A lysine on a loop of the target, a DUF4176 domain-containing protein from Eubacteriales, offers a binder several kinds of grip: a positive charge, a long side chain to lean on and a backbone available for hydrogen bonds. The starting nanobody uses all of them.

Target sequence: MKSLIPAGSIVLLKNAVKRLMVIGVLQQKHSETANGIPAVYDYIGVPYPEGYIGADSAFLFNHEDIKDIVFTGFEDEEREGFLEILSTVYDSARETAEKEADETKEADETK

Starting nanobody: DVQLQESGGGSVQAGGSLTLSCTASGLDLDLLKMGWYRQAPGKERELIATINIFGKTTYKDSVQGRFIITRDNTGDNTKSTVTLQMNRLKPEDTAVYYCNTYNILTKVDTWGQGTRVTVSS

Predicted structure:
């Protein structure tokens, strides 16, 4: 998780015509679920320089979608502490999902 | 104030391929979500593919895996071209295909004149 770029970064995505500014990290998309767990995207961004101009302007994407990092946002100890918390939350959610999947597989085998 | 120029339609036998092109010129080109709709005789116009300003694509289920939308940006930002590569065409793909742009700042839609595609069995 430390490999994520900070909020405030400006990037250009592969095949994009517009730069975007990262405004959040590790974002859930509740309309995309698997086994009751929403999909998680590395980032959410908005157009640069316009910023947030409505729901159509916020875009979810992953680190591998980035072609160029134009500007790296602010980094400090507070950000590093947030990333440690977030990593712990995601490890716990992943472990819970794996445990539930194993329990489903075991139930199917006993039939 | 966007002008659209469409090309690429025609007739093809089932299993064949066609490429549609739509070039936008005018204002705010880097704020345009672009896409393709189609309308078969007696049916409602339906969205089949989009590509947003960040390059994310969406497809109607019936064309997923067969149609490919791509977008080319000119270096001087005077034109934006969206292309629909249509592969493994079926008779049910017969329709008039419309290019659409949607400006995410002004909320204005612009439509092409329509391009006829006929797929014979």
């Amino acid at each position: 998780m430390k490999s994520l770029i900070p909020a405030g970064s400006i990037v250009l995505l592969k095949n994009a015509v517009k730069r975007l500014m990262v405004i959040g990290v590790l974002q859930q998309k509740h309309s995309e679920t698997a086994n009751g767990i929403p999909a998680v995207y590395d980032y959410i961004g908005v157009p640069y320089p316009e910023g947030y101009i409505g729901a159509d302007s916020a875009f979810l994407f992953n680190h591998e979608d980035i072609k160029d990092i134009v500007f790296t946002g602010f980094e400090d100890e507070e950000r590093e502490g947030f990333l440690e918390i977030l990593s712990t939350v995601y490890d716990s959610a992943r472990e819970t999902a794996e445990k539930e999947a194993d329990e489903t597989k075991e139930a199917d085998e006993t039939k | 104030d966007v002008q659209l120029q469409e090309s690429g339609g025609g007739s093809v036998q089932a299993g064949g391929s066609l490429t549609l092109s739509c070039t936008a010129s005018g204002l705010d080109l880097d704020l345009l979500k672009m896409g393709w709709y189609r309308q078969a005789p007696g049916k409602e116009r339906e969205l089949i593919a989009t590509i947003n300003i960040f390059g994310k694509t969406t497809y109607k289920d019936s064309v997923q895996g067969r149609f490919i939308i791509t977008r080319d940006n000119t270096g001087d930002n005077t034109k934006s071209t969206v292309t629909l590569q249509m592969n493994r065409l079926k008779p049910e793909d017969t329709a008039v295909y419309y290019c659409n742009t949607y400006n995410i700042l002004t909320k204005v839609d612009t439509w092409g004149q329509g391009t006829r595609v006929t797929v014979s069995s």

The structures and binding outcomes here are all computer predictions, with nothing measured at the bench. Numbering runs sequentially along each chain, without an antibody scheme.

That lysine is K18, and it meets the binder's CDR1 and CDR2 loops. CDR2 also covers target L20, P47 and F59 on nearby strands, while CDR3 reaches target loop residues I53, D56 and S57. Both chains have an I53. Each mutant is made from, and compared with, the best design so far, called the parent.

## D30G and L32R

What happens when CDR1 takes D30G and L32R? Predicted binding is weaker. Glycine cannot keep the salt bridge from binder D30 to target K18, whereas binder L32 has no lasting contact to lose. The mutant cannot be placed reliably, so the arginine's role is unknown.

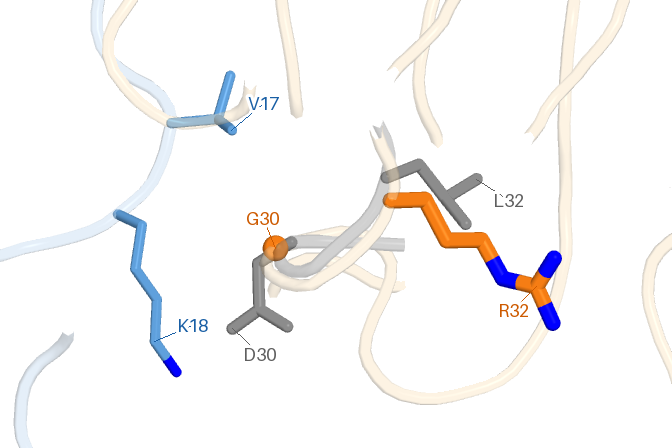
D30G and L32R near target V17 and K18, with old side chains gray, new ones orange and target residues blue. Each close-up shows one of several predicted models, with close polar atoms joined by dashes; the text goes by what most predictions agree on, which may be fewer bonds.

## L31V and N52Q

How do the conservative replacements L31V and N52Q fare? They are expected to hurt. In the parent, L31 rests against target E50, and N52 of CDR2 against target F59. Shortening one side chain while lengthening the other may disturb either fit.

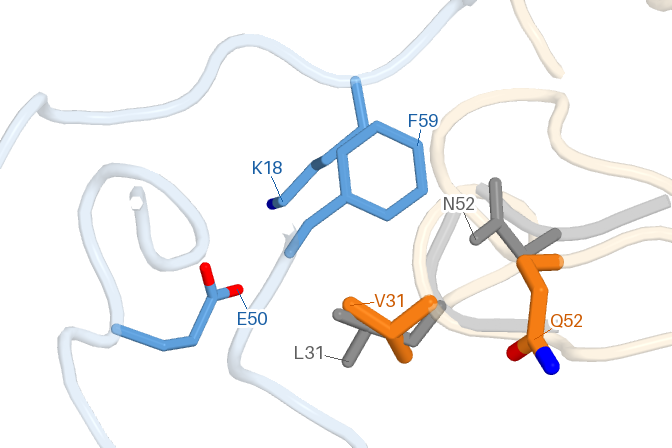
L31V and N52Q with target K18, E50 and F59.

## N52S and I104G

What about smaller side chains, with N52S and I104G? The modelled interface deteriorates sharply. Binder I104 lies against target I53, D56 and S57, and glycine has no side chain to fill that space. Serine may also cost some contact with target F59.

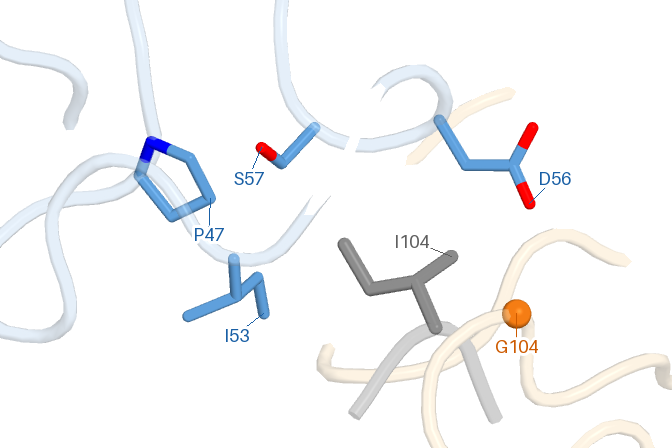
I104G, overlaid on the parent's pose, with target P47, I53, D56 and S57.

## I53F and L105P

What do I53F and L105P do to the binder? Predicted binding is much weaker. Binder I53 forms backbone hydrogen bonds with target V17 and K18, and binder L105 touches target I53. A ring might crowd the backbone pairing, or proline might distort CDR3.

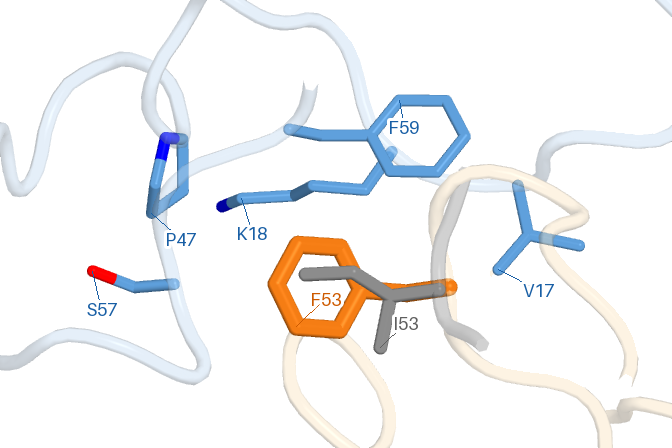
Binder I53F among target V17, K18, P47, S57 and F59.

## D30Q and F54H

How does D30Q combine with F54H? The pair is expected to hurt badly. Glutamine removes the charge facing target K18, while histidine puts a more polar ring where binder F54 meets target K18, L20, P47 and F59. Their effects cannot be separated here.

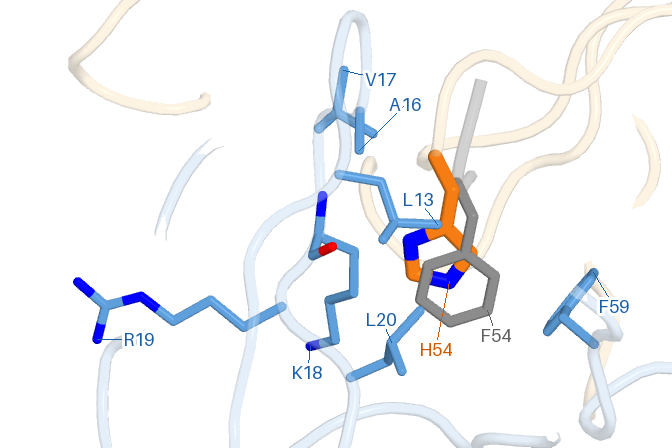
F54H, overlaid on the parent's pose, near target K18, L20 and F59.

## D30G

What does D30G do alone? The modelled interface deteriorates. Binder D30 both leans on target K18 and pairs with its charge, so losing that side chain is a likely cause. Glycine may also loosen the loop.

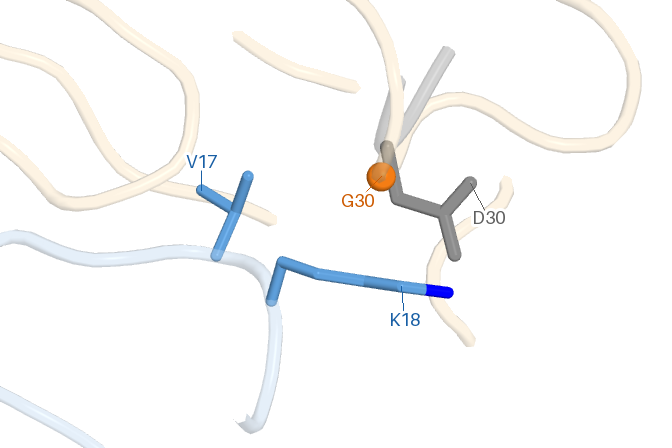
D30G beside target V17 and K18.

## I53W

How does the binder respond to I53W? Predicted binding is far weaker, and no dependable pose emerges. The parent's isoleucine fits against target K18 and P47, right where the backbones meet. Hydrogen bonds need a close approach, which a bulky tryptophan plausibly prevents.

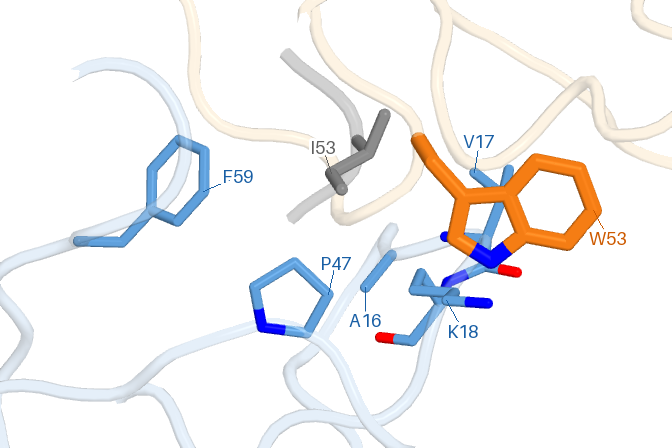
Binder I53W, overlaid on the parent's pose, near target V17, K18, P47 and F59.

## D30M and L31I

What follows from D30M with L31I? The modelled interface deteriorates greatly. Methionine cannot form a salt bridge with target K18. Isoleucine branches closer to the backbone than leucine does, which may additionally alter the fit against target E50.

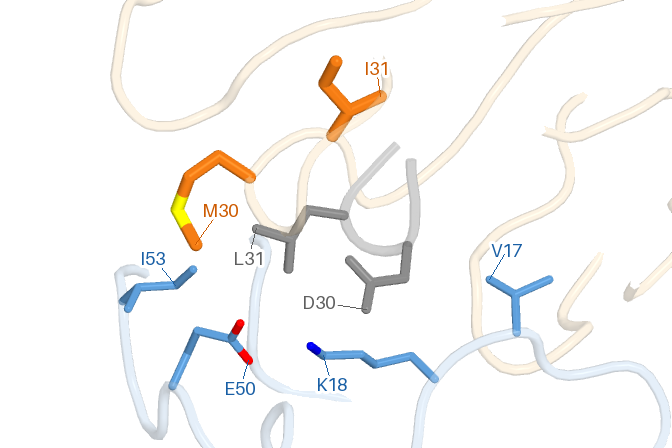
D30M and L31I, overlaid on the parent's pose, with target V17, K18, E50 and I53.

## I53R and F54Y

What if CDR2 carries I53R and F54Y? Predicted binding falls steeply. In the parent's arrangement, arginine would bring positive charge close to target K18, and tyrosine would add a hydroxyl near hydrophobic target L20 and F59. Either could be responsible.

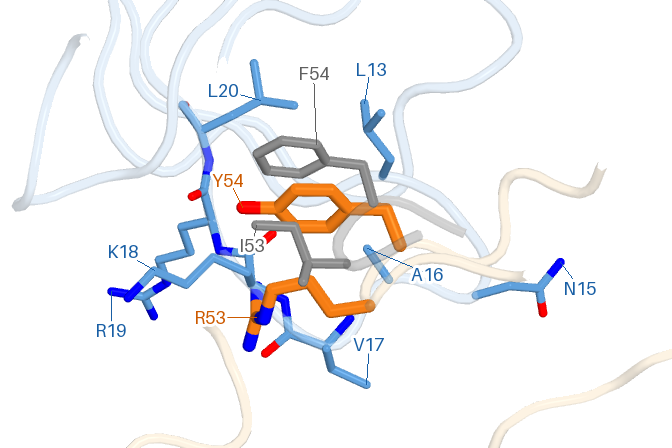
Binder I53R and F54Y, overlaid on the parent's pose, near target V17, K18 and L20.

## N52W and I53W

How do adjacent tryptophans, N52W and I53W, suit the binder? They are expected to hurt severely. I53W already does so alone, so this mutant says little about a tryptophan replacing binder N52 against target F59.

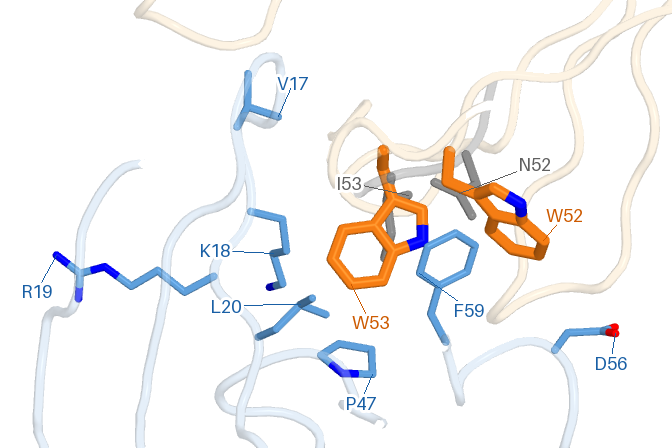
Binder N52W and I53W near target V17, K18, P47 and F59.

## K56L

What is the effect of K56L in CDR2? Predicted binding is weaker. Binder K56 sits near the like charge of target K29, so a neutral residue might seem a relief. The parent's contacts do not explain the loss, and the mutant's placement is uncertain.

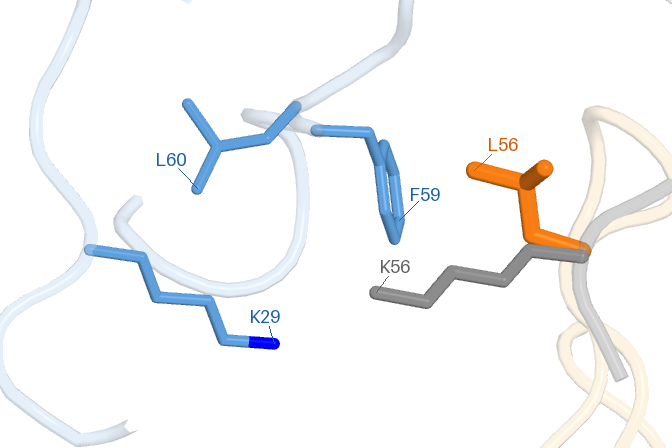
K56L with target K29, F59 and L60.

## L31E

What does L31E do in CDR1? The modelled interface deteriorates markedly. The parent's leucine rests on target E50, so glutamate would set one negative charge beside another. Repulsion and lost hydrophobic packing are both plausible causes.

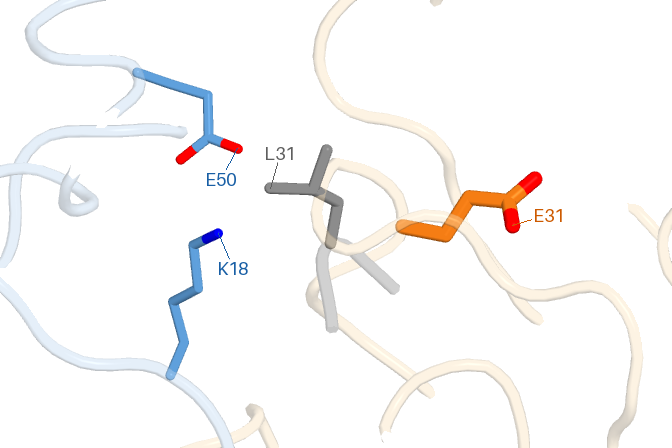
L31E, overlaid on the parent's pose, with target K18 and E50.

## L105R

What does L105R do in CDR3? The modelled interface improves, and this mutant becomes the parent. Arginine keeps the leucine's contact with target I53, perhaps using its hydrocarbon stem while its charged tip stays in water. Elsewhere, binder I53 loses its backbone hydrogen bond to target K18, so the contacts alone do not account for the gain.

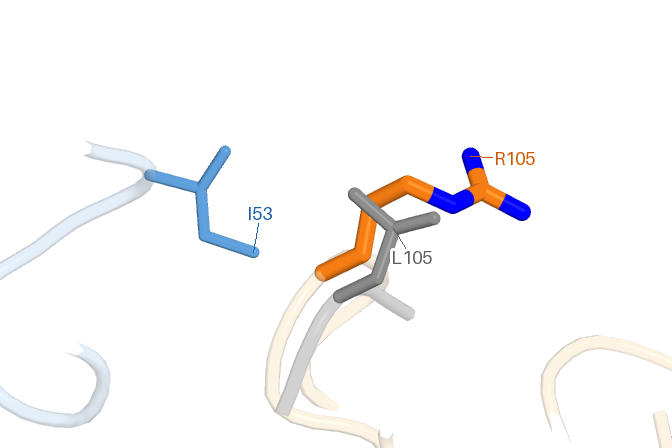
L105R beside target I53.

## G55V and Y102W

How does the new parent take G55V and Y102W? Predicted binding is weaker. Valine settles against target N15, which glycine only grazes, and tryptophan keeps tyrosine's hydrogen bond to target D56. Binder K56 gains a salt bridge to target D65 and binder I104 reaches target F59, while the binder's framework N73 leaves target V17. Added contacts evidently do not guarantee a better prediction.

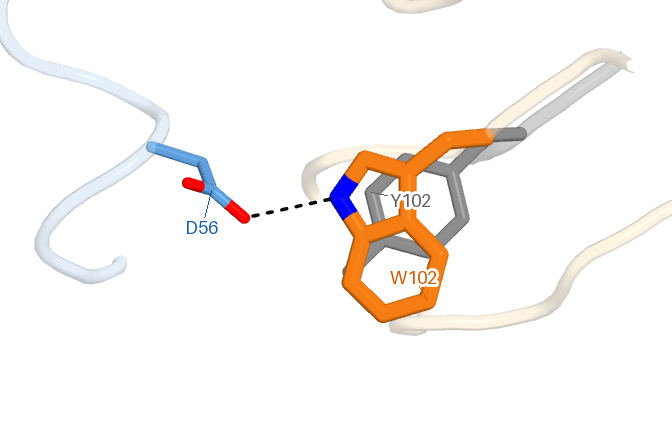
Y102W beside target D56.

## L31K and R105L

What about L31K together with R105L? The pair is expected to hurt greatly. R105L undoes the earlier gain beside target I53, and L31K puts a charge where leucine lies against target P47 and E50. Together with L31E, this suggests that position 31 suits neither charge.

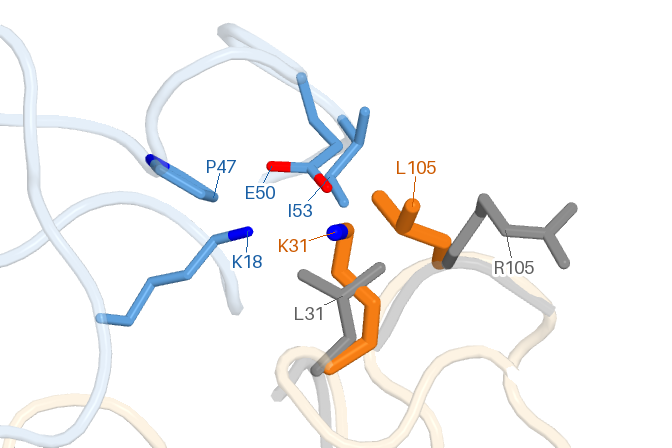
L31K and R105L, overlaid on the parent's pose, with target K18, P47, E50 and I53.

## K56I

How does K56I fare? Predicted binding is much weaker. In this parent, K56 lies against target F59, seemingly a fair neighbour for isoleucine, yet the mutant finds no convincing pose. As with K56L, the position may prefer a flexible side chain with a polar end.

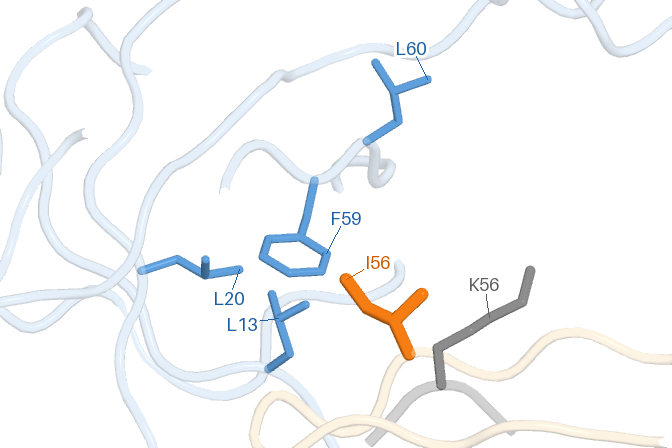
K56I with target L13, L20, F59 and L60.

## L32S and F54A

What happens with L32S and F54A? Predicted binding is stronger, and both are carried forward. Binder position 32 has no persistent contact before or after. A54 keeps only target F59, giving up target K18, L20 and P47, while binder I53 gains packing against target V17. Removing the ring may let CDR2 settle better, though neither replacement is tested alone.

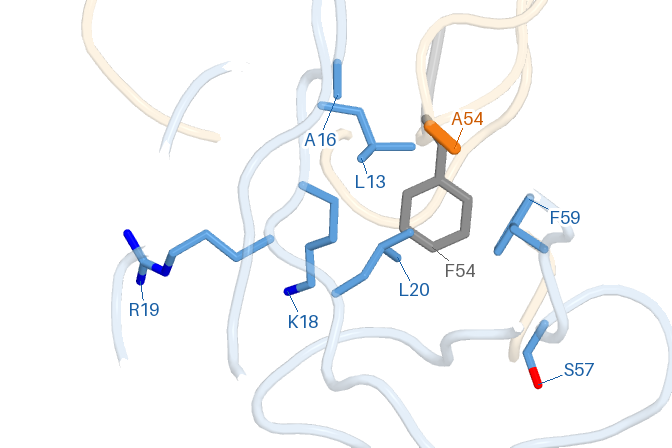
F54A near target K18, L20 and F59.

## K56Q and N103D

What do K56Q and N103D bring? The modelled interface improves, making this mutant the parent. Binder K56 has no stable contact by this stage, whereas Q56 hydrogen-bonds to the backbone of target L60. Neither asparagine nor aspartate at binder position 103 steadily touches the target. The new bond is an appealing explanation, but N103D could contribute indirectly.

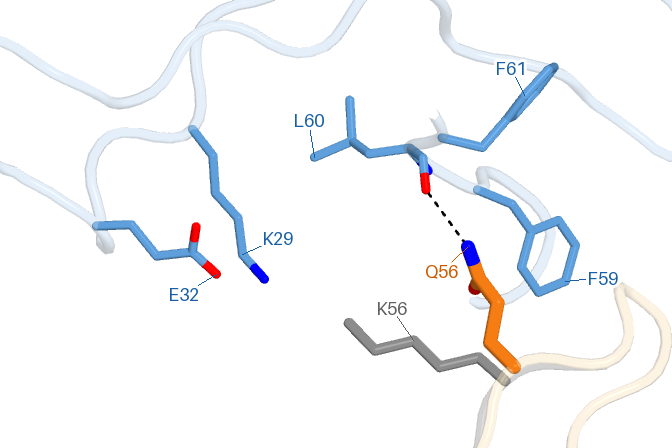
K56Q near target K29, F59, L60 and F61.

## R105I

What does R105I change? Predicted binding is weaker, so the parent stays. Isoleucine still touches target I53, and binder L31 even gains contact with target K18, leaving no obvious lost contact to blame. Since arginine also outperforms leucine here, its length or charge may matter.

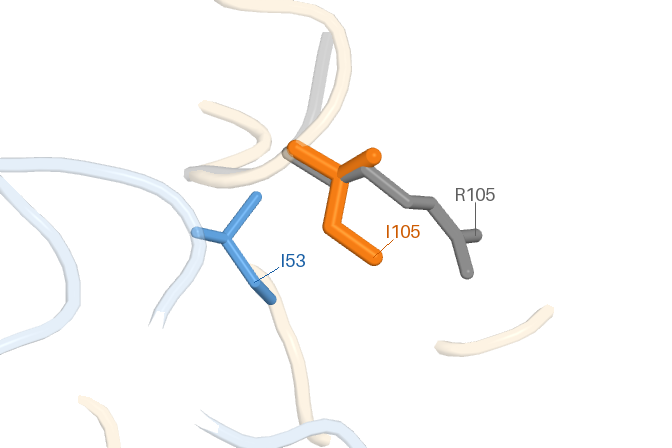
R105I beside target I53.

## The resulting design

The best design overall carries L32S, F54A, K56Q, N103D and L105R. Its predicted binding is far stronger than the starting nanobody's, and its interface is modelled with confidence.

Final nanobody: DVQLQESGGGSVQAGGSLTLSCTASGLDLDLSKMGWYRQAPGKERELIATINIAGQTTYKDSVQGRFIITRDNTGDNTKSTVTLQMNRLKPEDTAVYYCNTYDIRTKVDTWGQGTRVTVSS

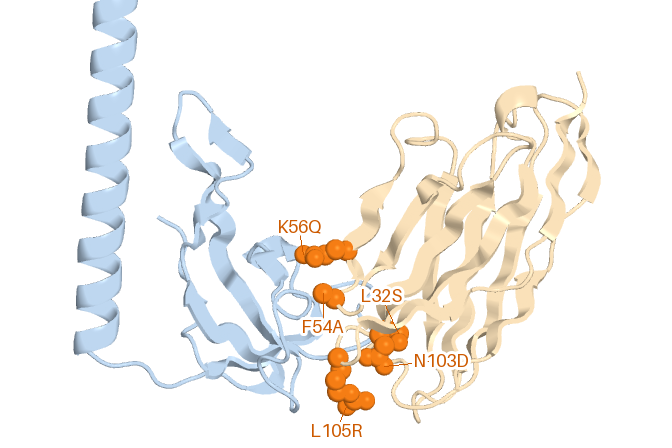
The whole final complex, with the target pale blue, the binder pale orange and side chains that differ from the start as orange spheres.

## What this target wants

The predictions favor a close fit to the target's V17 and K18 loop. In the final design, binder I53 pairs its backbone with both residues, and binder D30 forms a salt bridge with K18. Keep that isoleucine and that acid, along with leucine at binder position 31 against target P47 and E50.

Around target F59, the favored binder has N52 and a small A54, with Q56 offering an amide to the backbone of target L60. A54 arrives with S32 and Q56 with D103, so the evidence supports them as pairs.

In CDR3, the predictions favor hydrophobic I104 against target I53, D56 and S57, and a long, charged R105 against target I53. Binder Y102 and K107 hold target D56 through a hydrogen bond and a salt bridge, and framework R71 and N73 rest on target V17, though these contacts are not tested individually.

On the binder, the predictions argue against removing the acid at 30, placing a charge at 31, adding bulk at 53, or using leucine or isoleucine at 56 or 105.